Mutating a nanobody against a GIY-YIG domain-containing protein

The target is a GIY-YIG domain-containing protein from Bacteria candidate phyla, possibly one domain of it: MEEQIYAVYIMTNFENTTLYTGFSSQLKQRIWQHKQKLVPGFTQKYNLTKLVYFEVGDDYDSTLAREKQIKAGSRADKIKLIESKNPKWLDFYDEL

The starting binder is a nanobody, numbered sequentially along its chain: EVQLVESGGGLVQAGGSLRLSCVASGIDISSHEMAWYRQPPGNERDWVATIEDDETFYADSVKGRFTVSRDNAKNTLYLQMNSLEPEDTATYYCWDSFFFIWGQGTLVTVSS

Predicted complex (target, then binder):
């Protein structure tokens, strides 16, 4: 049985002012799409190209619930979460 | 097995309307960013519309004429196309952001 990995992630712009929460079964490819603006939408509109946070899991329903939990949080909640693992707001894409 | 199946394409006169459907199976699309693309004959696949949660986005060429929506109970994505023009002639595809899958497409032909 093939292992399936899901991810919840947060994207932002260069200035770290706008945050986007998403989830995917193919994190690296999805972030590439955001960076290339291949699927016009929220991240394209606000030029969100930096991956500043992600969590992985092996269960779709748990990952979706986590994404909804993070998305529903305040901006301050998201910043606290990001800075707990990424205090320098680095782009994690190159480490994928 | 995860599949997207488009339907509703056909031949229509300019000024007419069509509604395309994309029925998803093997996945629940209610929380996914979904999109419609189209490929005019002899051309590349062009973006048409995106839906994420309750937000919708449209290419300039279709704004005001096309509406993307979904019915979560039916696990179906829709594209309502009004005031069709010959330039809208294309194979229309739905796309799912979570699994990176495409439907097989449905052909729309708009005659003058």
């Amino acid at each position: 049985m093939e292992e399936q990995i899901y991810a919840v992630y947060i994207m932002t712009n260069f200035e770290n002012t706008t945050l986007y929460t998403g989830f995917s079964s193919q994190l690296k490819q999805r972030i590439w799409q955001h960076k290339q603006k291949l699927v016009p939408g929220f991240t394209q509109k606000y030029n969100l190209t930096k991956l500043v946070y992600f969590e992985v899991g092996d269960d779709y329903d748990s990952t979706l619930a986590r994404e909804k939990q993070i998305k529903a949080g305040s901006r301050a909640d998201k910043i606290k979460l990001i800075e707990s693992k990424n205090p320098k707001w680095l782009d994690f894409y190159d480490e994928l | 097995e995860v599949q997207l199946v488009e339907s509703g394409g056909g031949l229509v006169q300019a000024g007419g309307s069509l509604r395309l459907s994309c029925v998803a199976s093997g996945i629940d699309i209610s929380s996914h960013e979904m999109a419609w693309y189209r490929q005019p004959p002899g051309n590349e696949r062009d973006w048409v519309a995106t839906i994420e949660d309750d937000e919708t986005f449209y290419a300039d060429s279709v704004k005001g004429r096309f509406t993307v929506s979904r019915d979560n109970a039916k696990n179906t994505l829709y594209l309502q196309m009004n005031s069709l023009e010959p330039e809208d002639t294309a194979t229309y595809y739905c796309w799912d952001s979570f699994f990176f899958i495409w439907g097989q497409g449905t052909l729309v032909t708009v005659s003058s």

All structures and effects here are computed, not measured, and each outcome comes from comparing predicted interfaces.

The first step is F98L in the binder's CDR3, and predicted binding holds steady versus the starting design. F98 packs against target Y6, F23, S24, S25 and Y60, and its backbone hydrogen-bonds to S25. Leucine keeps all of this except Y6, which binder F99 picks up. Elsewhere, binder S31 loses target F23, and binder Y37 loses its hydrogen bond to the backbone of target L38. An aromatic ring seems dispensable here, but with no gain, F98 stays.

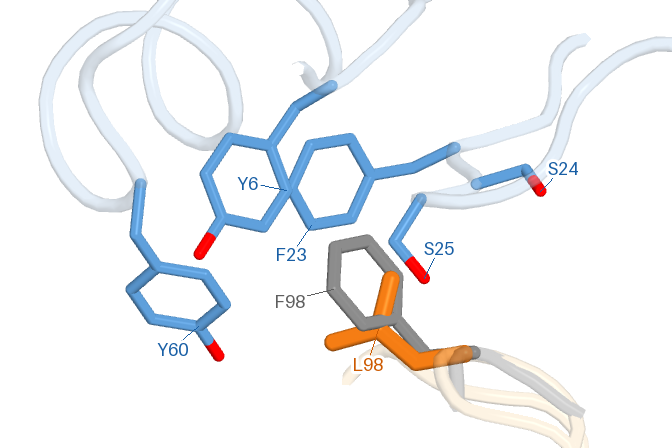
F98L with target Y6, F23, S24, S25 and Y60, showing the old side chain in gray, the new one in orange and target residues in blue. Each close-up shows one of several predicted models, with close polar atoms joined by dashes; only those that persist from model to model count as bonds in the text.

The next mutation is F100Y, also in CDR3, and it is predicted to destabilize binding. F100 lies against target Q26 and the helical residues Q29, R30 and Q33. Tyrosine adds only a hydroxyl, yet the variant has no reliable pose. The hydroxyl may lack room or a partner, and F100 is kept.

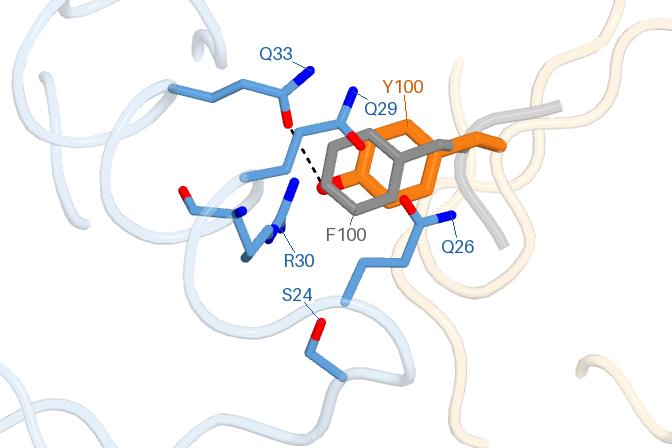
F100Y with target S24, Q26, Q29, R30 and Q33.

Looking at S97Q in CDR3, the predicted binding verdict is unfavorable. The small serine only grazes target R30. Glutamine could in principle reach further and hydrogen-bond, but the model cannot place this variant confidently. A long polar side chain may not fit, so serine stays.

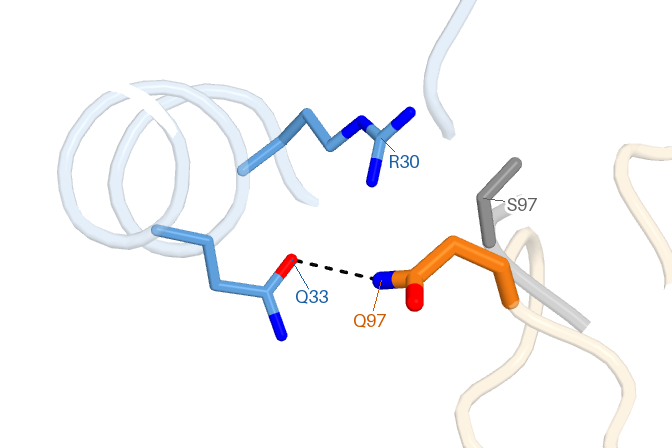
S97Q with target R30 and Q33.

With E33K in CDR1, predicted binding deteriorates. Binder E33 forms a salt bridge with target R30, and lysine would put a positive charge beside that arginine. Repulsion is a plausible cause, though no dependable pose confirms it. The starting design remains the best so far.

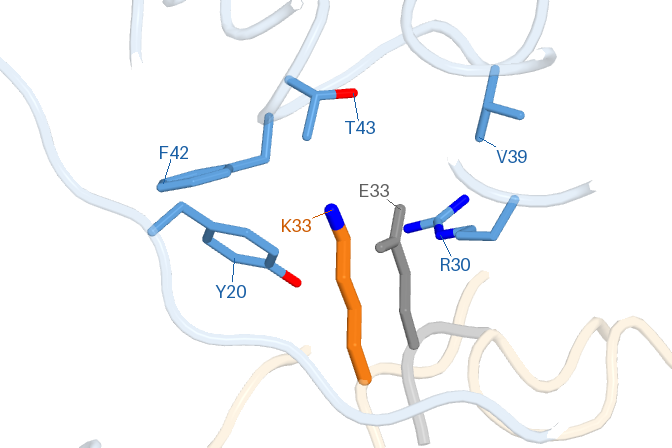
E33K with target Y20, R30, V39, F42 and T43.

The change F98W is computed to be destabilizing for binding. Tryptophan yields no trustworthy model of the complex. Since leucine is tolerated, the double ring is probably too bulky for the site by target F23 and Y60, and it might disturb the backbone pairing with S25. F98 is retained.

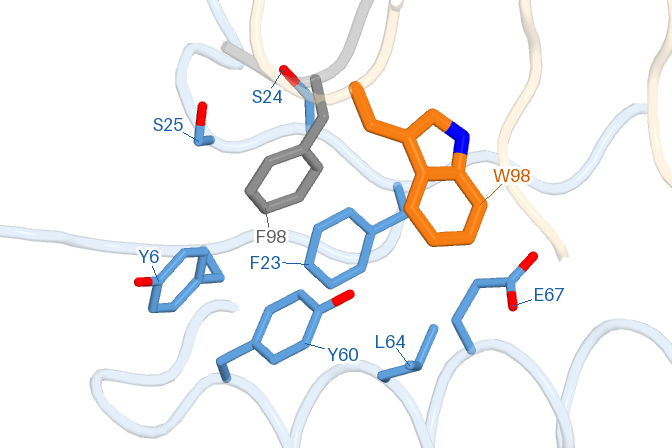
F98W with target Y6, F23, S24, S25, Y60, L64 and E67.

For F99L in CDR3, the predicted verdict is favorable. F99 simply rests on target S25, whereas L99 makes a backbone hydrogen bond to it and packs against target Y60. Binder I27 and H32 also gain packing on Y60, and binder S97 gains a hydrogen bond to target R30. In exchange, binder D28 loses its backbone hydrogen bond to Y60, and binder S31 leaves target F23 and L64. Leucine's shape may let the loops settle better around Y60. This becomes the best design so far, and L99 is carried forward.

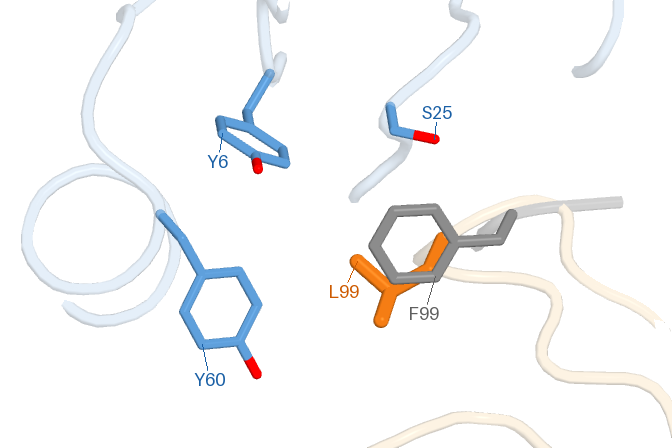
F99L with target Y6, S25 and Y60.

With W95F in CDR3, predicted binding falls below the best design so far. W95 packs on target Q33 and V39 in the starting design, but here it just brushes target R30. The phenylalanine variant has no convincing pose. So light a contact does not explain the loss, although the larger ring may support the loop's shape. W95 stays.

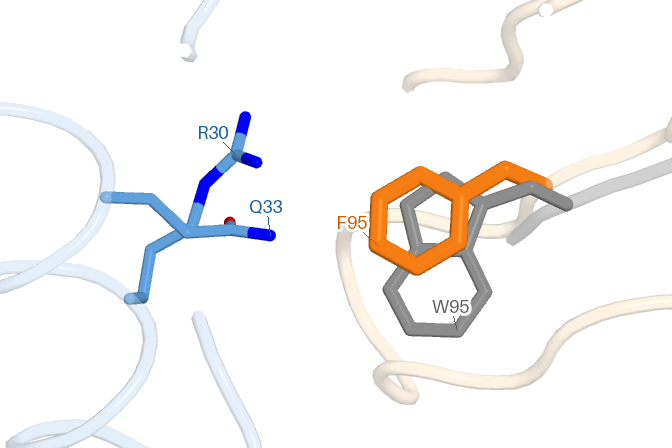
W95F with target R30 and Q33.

The mutation L99I is predicted to destabilize binding, and its pose is uncertain. Isoleucine matches leucine in size but branches next to the backbone, which could hinder the hydrogen bond to target S25 or the packing on target Y60. Shape appears to matter beyond hydrophobicity, and L99 is kept.

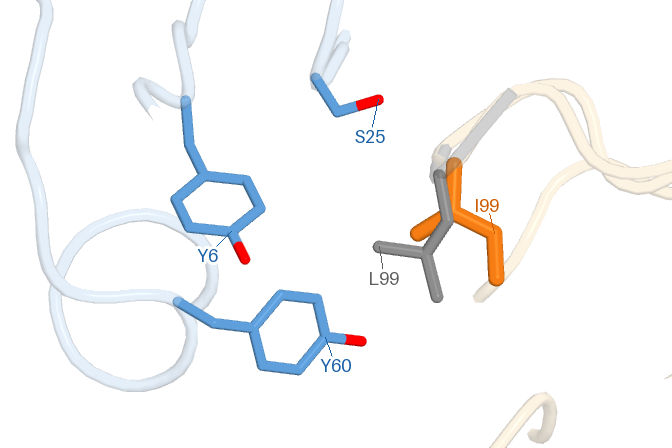
L99I with target Y6, S25 and Y60.

Looking at F100Y, now alongside L99, the predicted verdict is unfavorable. F100 still covers target Q26, Q29, R30 and Q33, and tyrosine again leaves the binder without a settled position. The same result in two backgrounds suggests that this patch prefers a plain ring, so F100 remains.

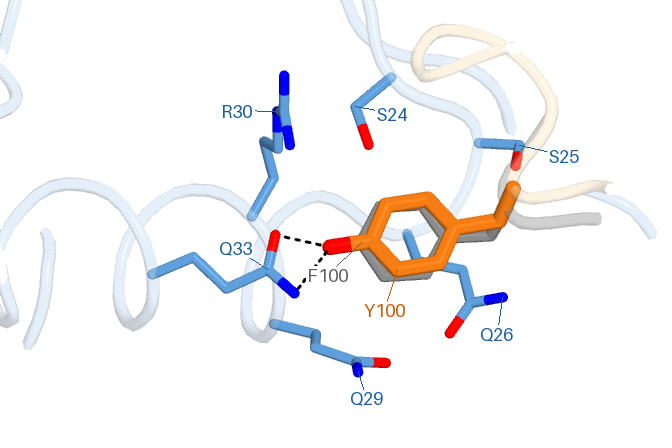
F100Y with target S24, S25, Q26, Q29, R30 and Q33.

With S97K, predicted binding deteriorates sharply. In the best design so far, binder S97 hydrogen-bonds to target R30. Lysine is long, like the glutamine tried earlier, and also carries the same charge as arginine, which may explain the steeper drop. No reliable pose emerges, and the mutation is discarded.

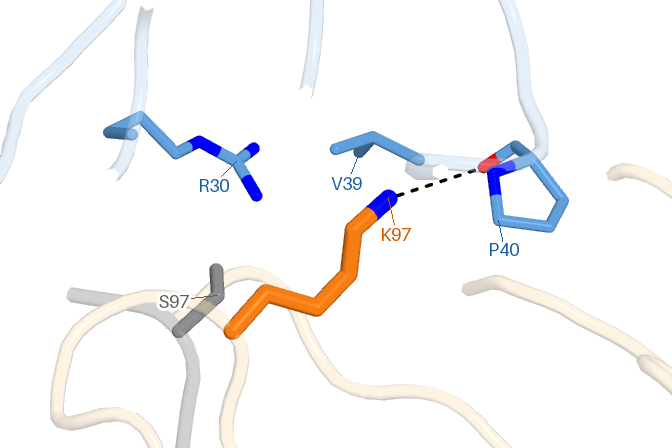
S97K with target R30, V39 and P40.

The change H32D in CDR1 is computed to be strongly destabilizing. Binder H32 both hydrogen-bonds to target Y60 and packs against it. Aspartate can accept a hydrogen bond, but it replaces the ring with a short, charged group. The variant cannot be placed with confidence, so lost packing is only a likely cause. H32 stays.

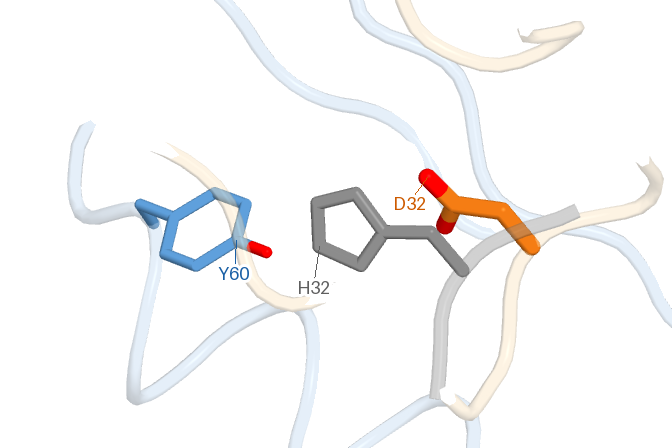
H32D with target Y60.

For E33L, the predicted verdict is neutral. Binder E33 now hydrogen-bonds to target Y20 as well as pairing with R30, while leucine only skims Y20, R30 and V39. Binder S31 and F57 gain packing on target L64 and F42, respectively, and binder T50 gains a hydrogen bond to the backbone of target P40. Binder I27 and H32 lose their packing on target Y60, and binder S97 loses its bond to R30. These shifts may cancel out, suggesting that the salt bridge is replaceable. E33 is retained.

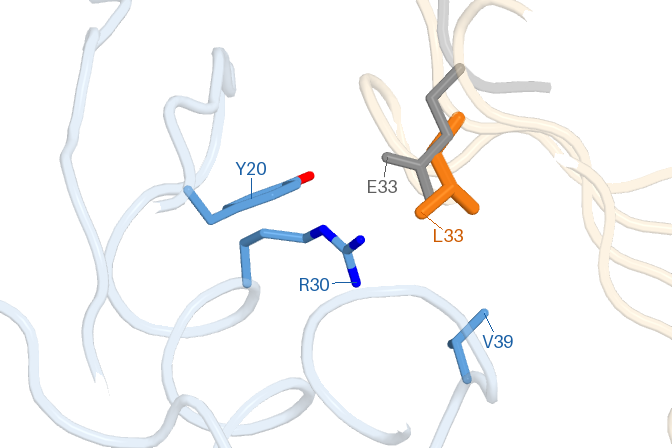
E33L with target Y20, R30 and V39.

With E33I, predicted binding weakens versus the best design so far, and the pose is unresolved. Losing glutamate's bonds to target Y20 and R30 cannot be the whole reason, because leucine loses them too. Isoleucine's branch near the backbone may fit poorly here, and it is not adopted.

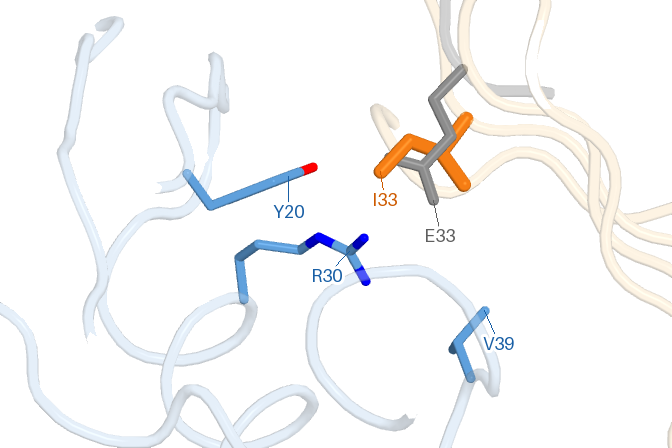
E33I with target Y20, R30 and V39.

The mutation S97V is predicted to be strongly stabilizing. Valine trades serine's hydrogen bond to target R30 for packing against that residue. CDR2 gains contacts too: binder T50 and E52 hydrogen-bond to the backbones of target P40 and F42, respectively, and binder F57 packs on F42. A compact nonpolar group seems to fit against arginine where the longer glutamine and lysine do not. V97 joins L99 in the best design so far.

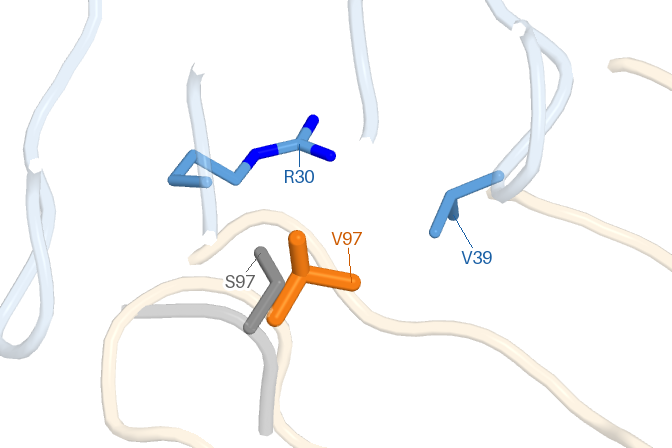
S97V with target R30 and V39.

Looking at T50Q in CDR2, the predicted verdict is strongly unfavorable. T50 hydrogen-bonds to the backbone of target P40, whereas glutamine loses that bond and makes only glancing contact with target R30 and P40. It is probably too long to put its polar group where threonine's hydroxyl sits. T50 stays.

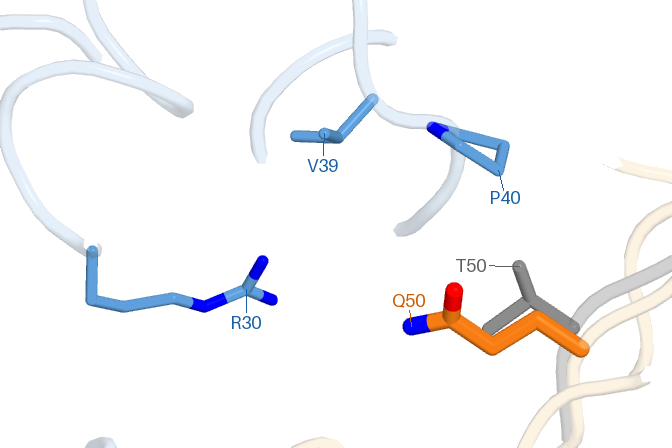
T50Q with target R30, V39 and P40.

With E33D, predicted binding improves over the best design so far. Aspartate, one carbon shorter, keeps the hydrogen bond to target Y20 but gives up the salt bridge to target R30. The contacts alone do not explain the gain. The shorter side chain may fit better now that binder V97 packs on R30, but aspartate is tested only in this background. D33 is carried forward.

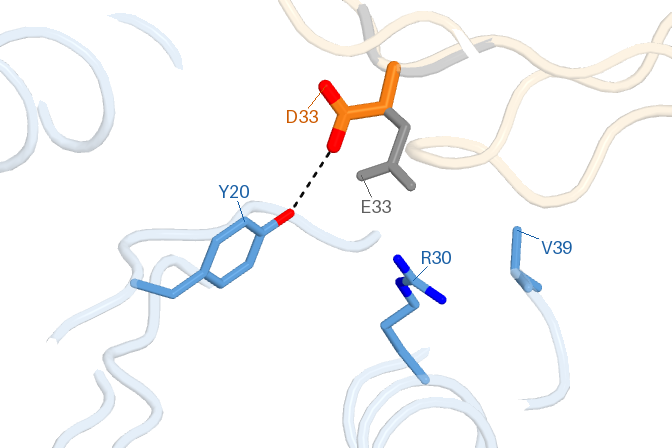
E33D with target Y20, R30 and V39.

The best design overall combines E33D/S97V/F99L and is predicted to bind far better than the start, with a confidently modelled interface: EVQLVESGGGLVQAGGSLRLSCVASGIDISSHDMAWYRQPPGNERDWVATIEDDETFYADSVKGRFTVSRDNAKNTLYLQMNSLEPEDTATYYCWDVFLFIWGQGTLVTVSS

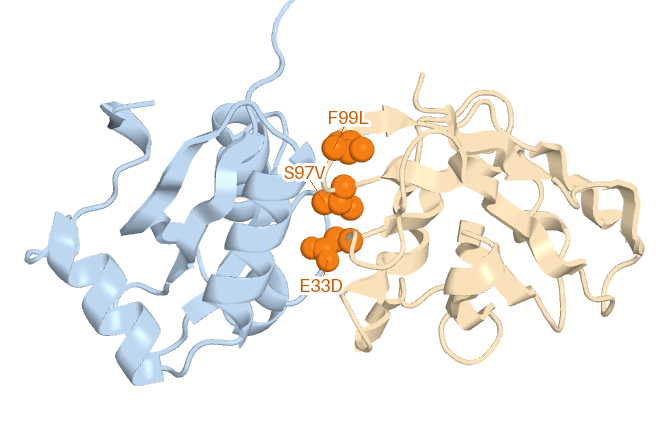
The whole final complex, with the target in pale blue, the binder in pale orange and the side chains that differ from the start as orange spheres.

Against this target, the predictions favor a hydrophobic CDR3 with closely matched shapes. Binder position 97 does best with a compact valine against target R30. Position 98 takes phenylalanine or leucine near target F23, and position 99 prefers leucine against target Y60, with both backbones hydrogen-bonding to target S25. Phenylalanine at 100 covers the target's Q26 to Q33 patch, and tryptophan at 95 packs on target V39.

Outside CDR3, the predictions favor histidine at binder position 32 for target Y60, aspartate at 33 for target Y20, and threonine at 50 for the backbone of target P40. Binder Y37, W47, E52 and F57 hold the target loop from L38 to F42, binder I27 touches target Y60, and binder D53 pairs with target K71, though none of these positions is varied.

The predictions disfavor lysine at binder positions 33 and 97 near target R30, glutamine at 50 or 97, and isoleucine at 33 or 99. They also argue against enlarging the rings at 98 and 100, shrinking the ring at 95, or replacing the one at 32 with aspartate.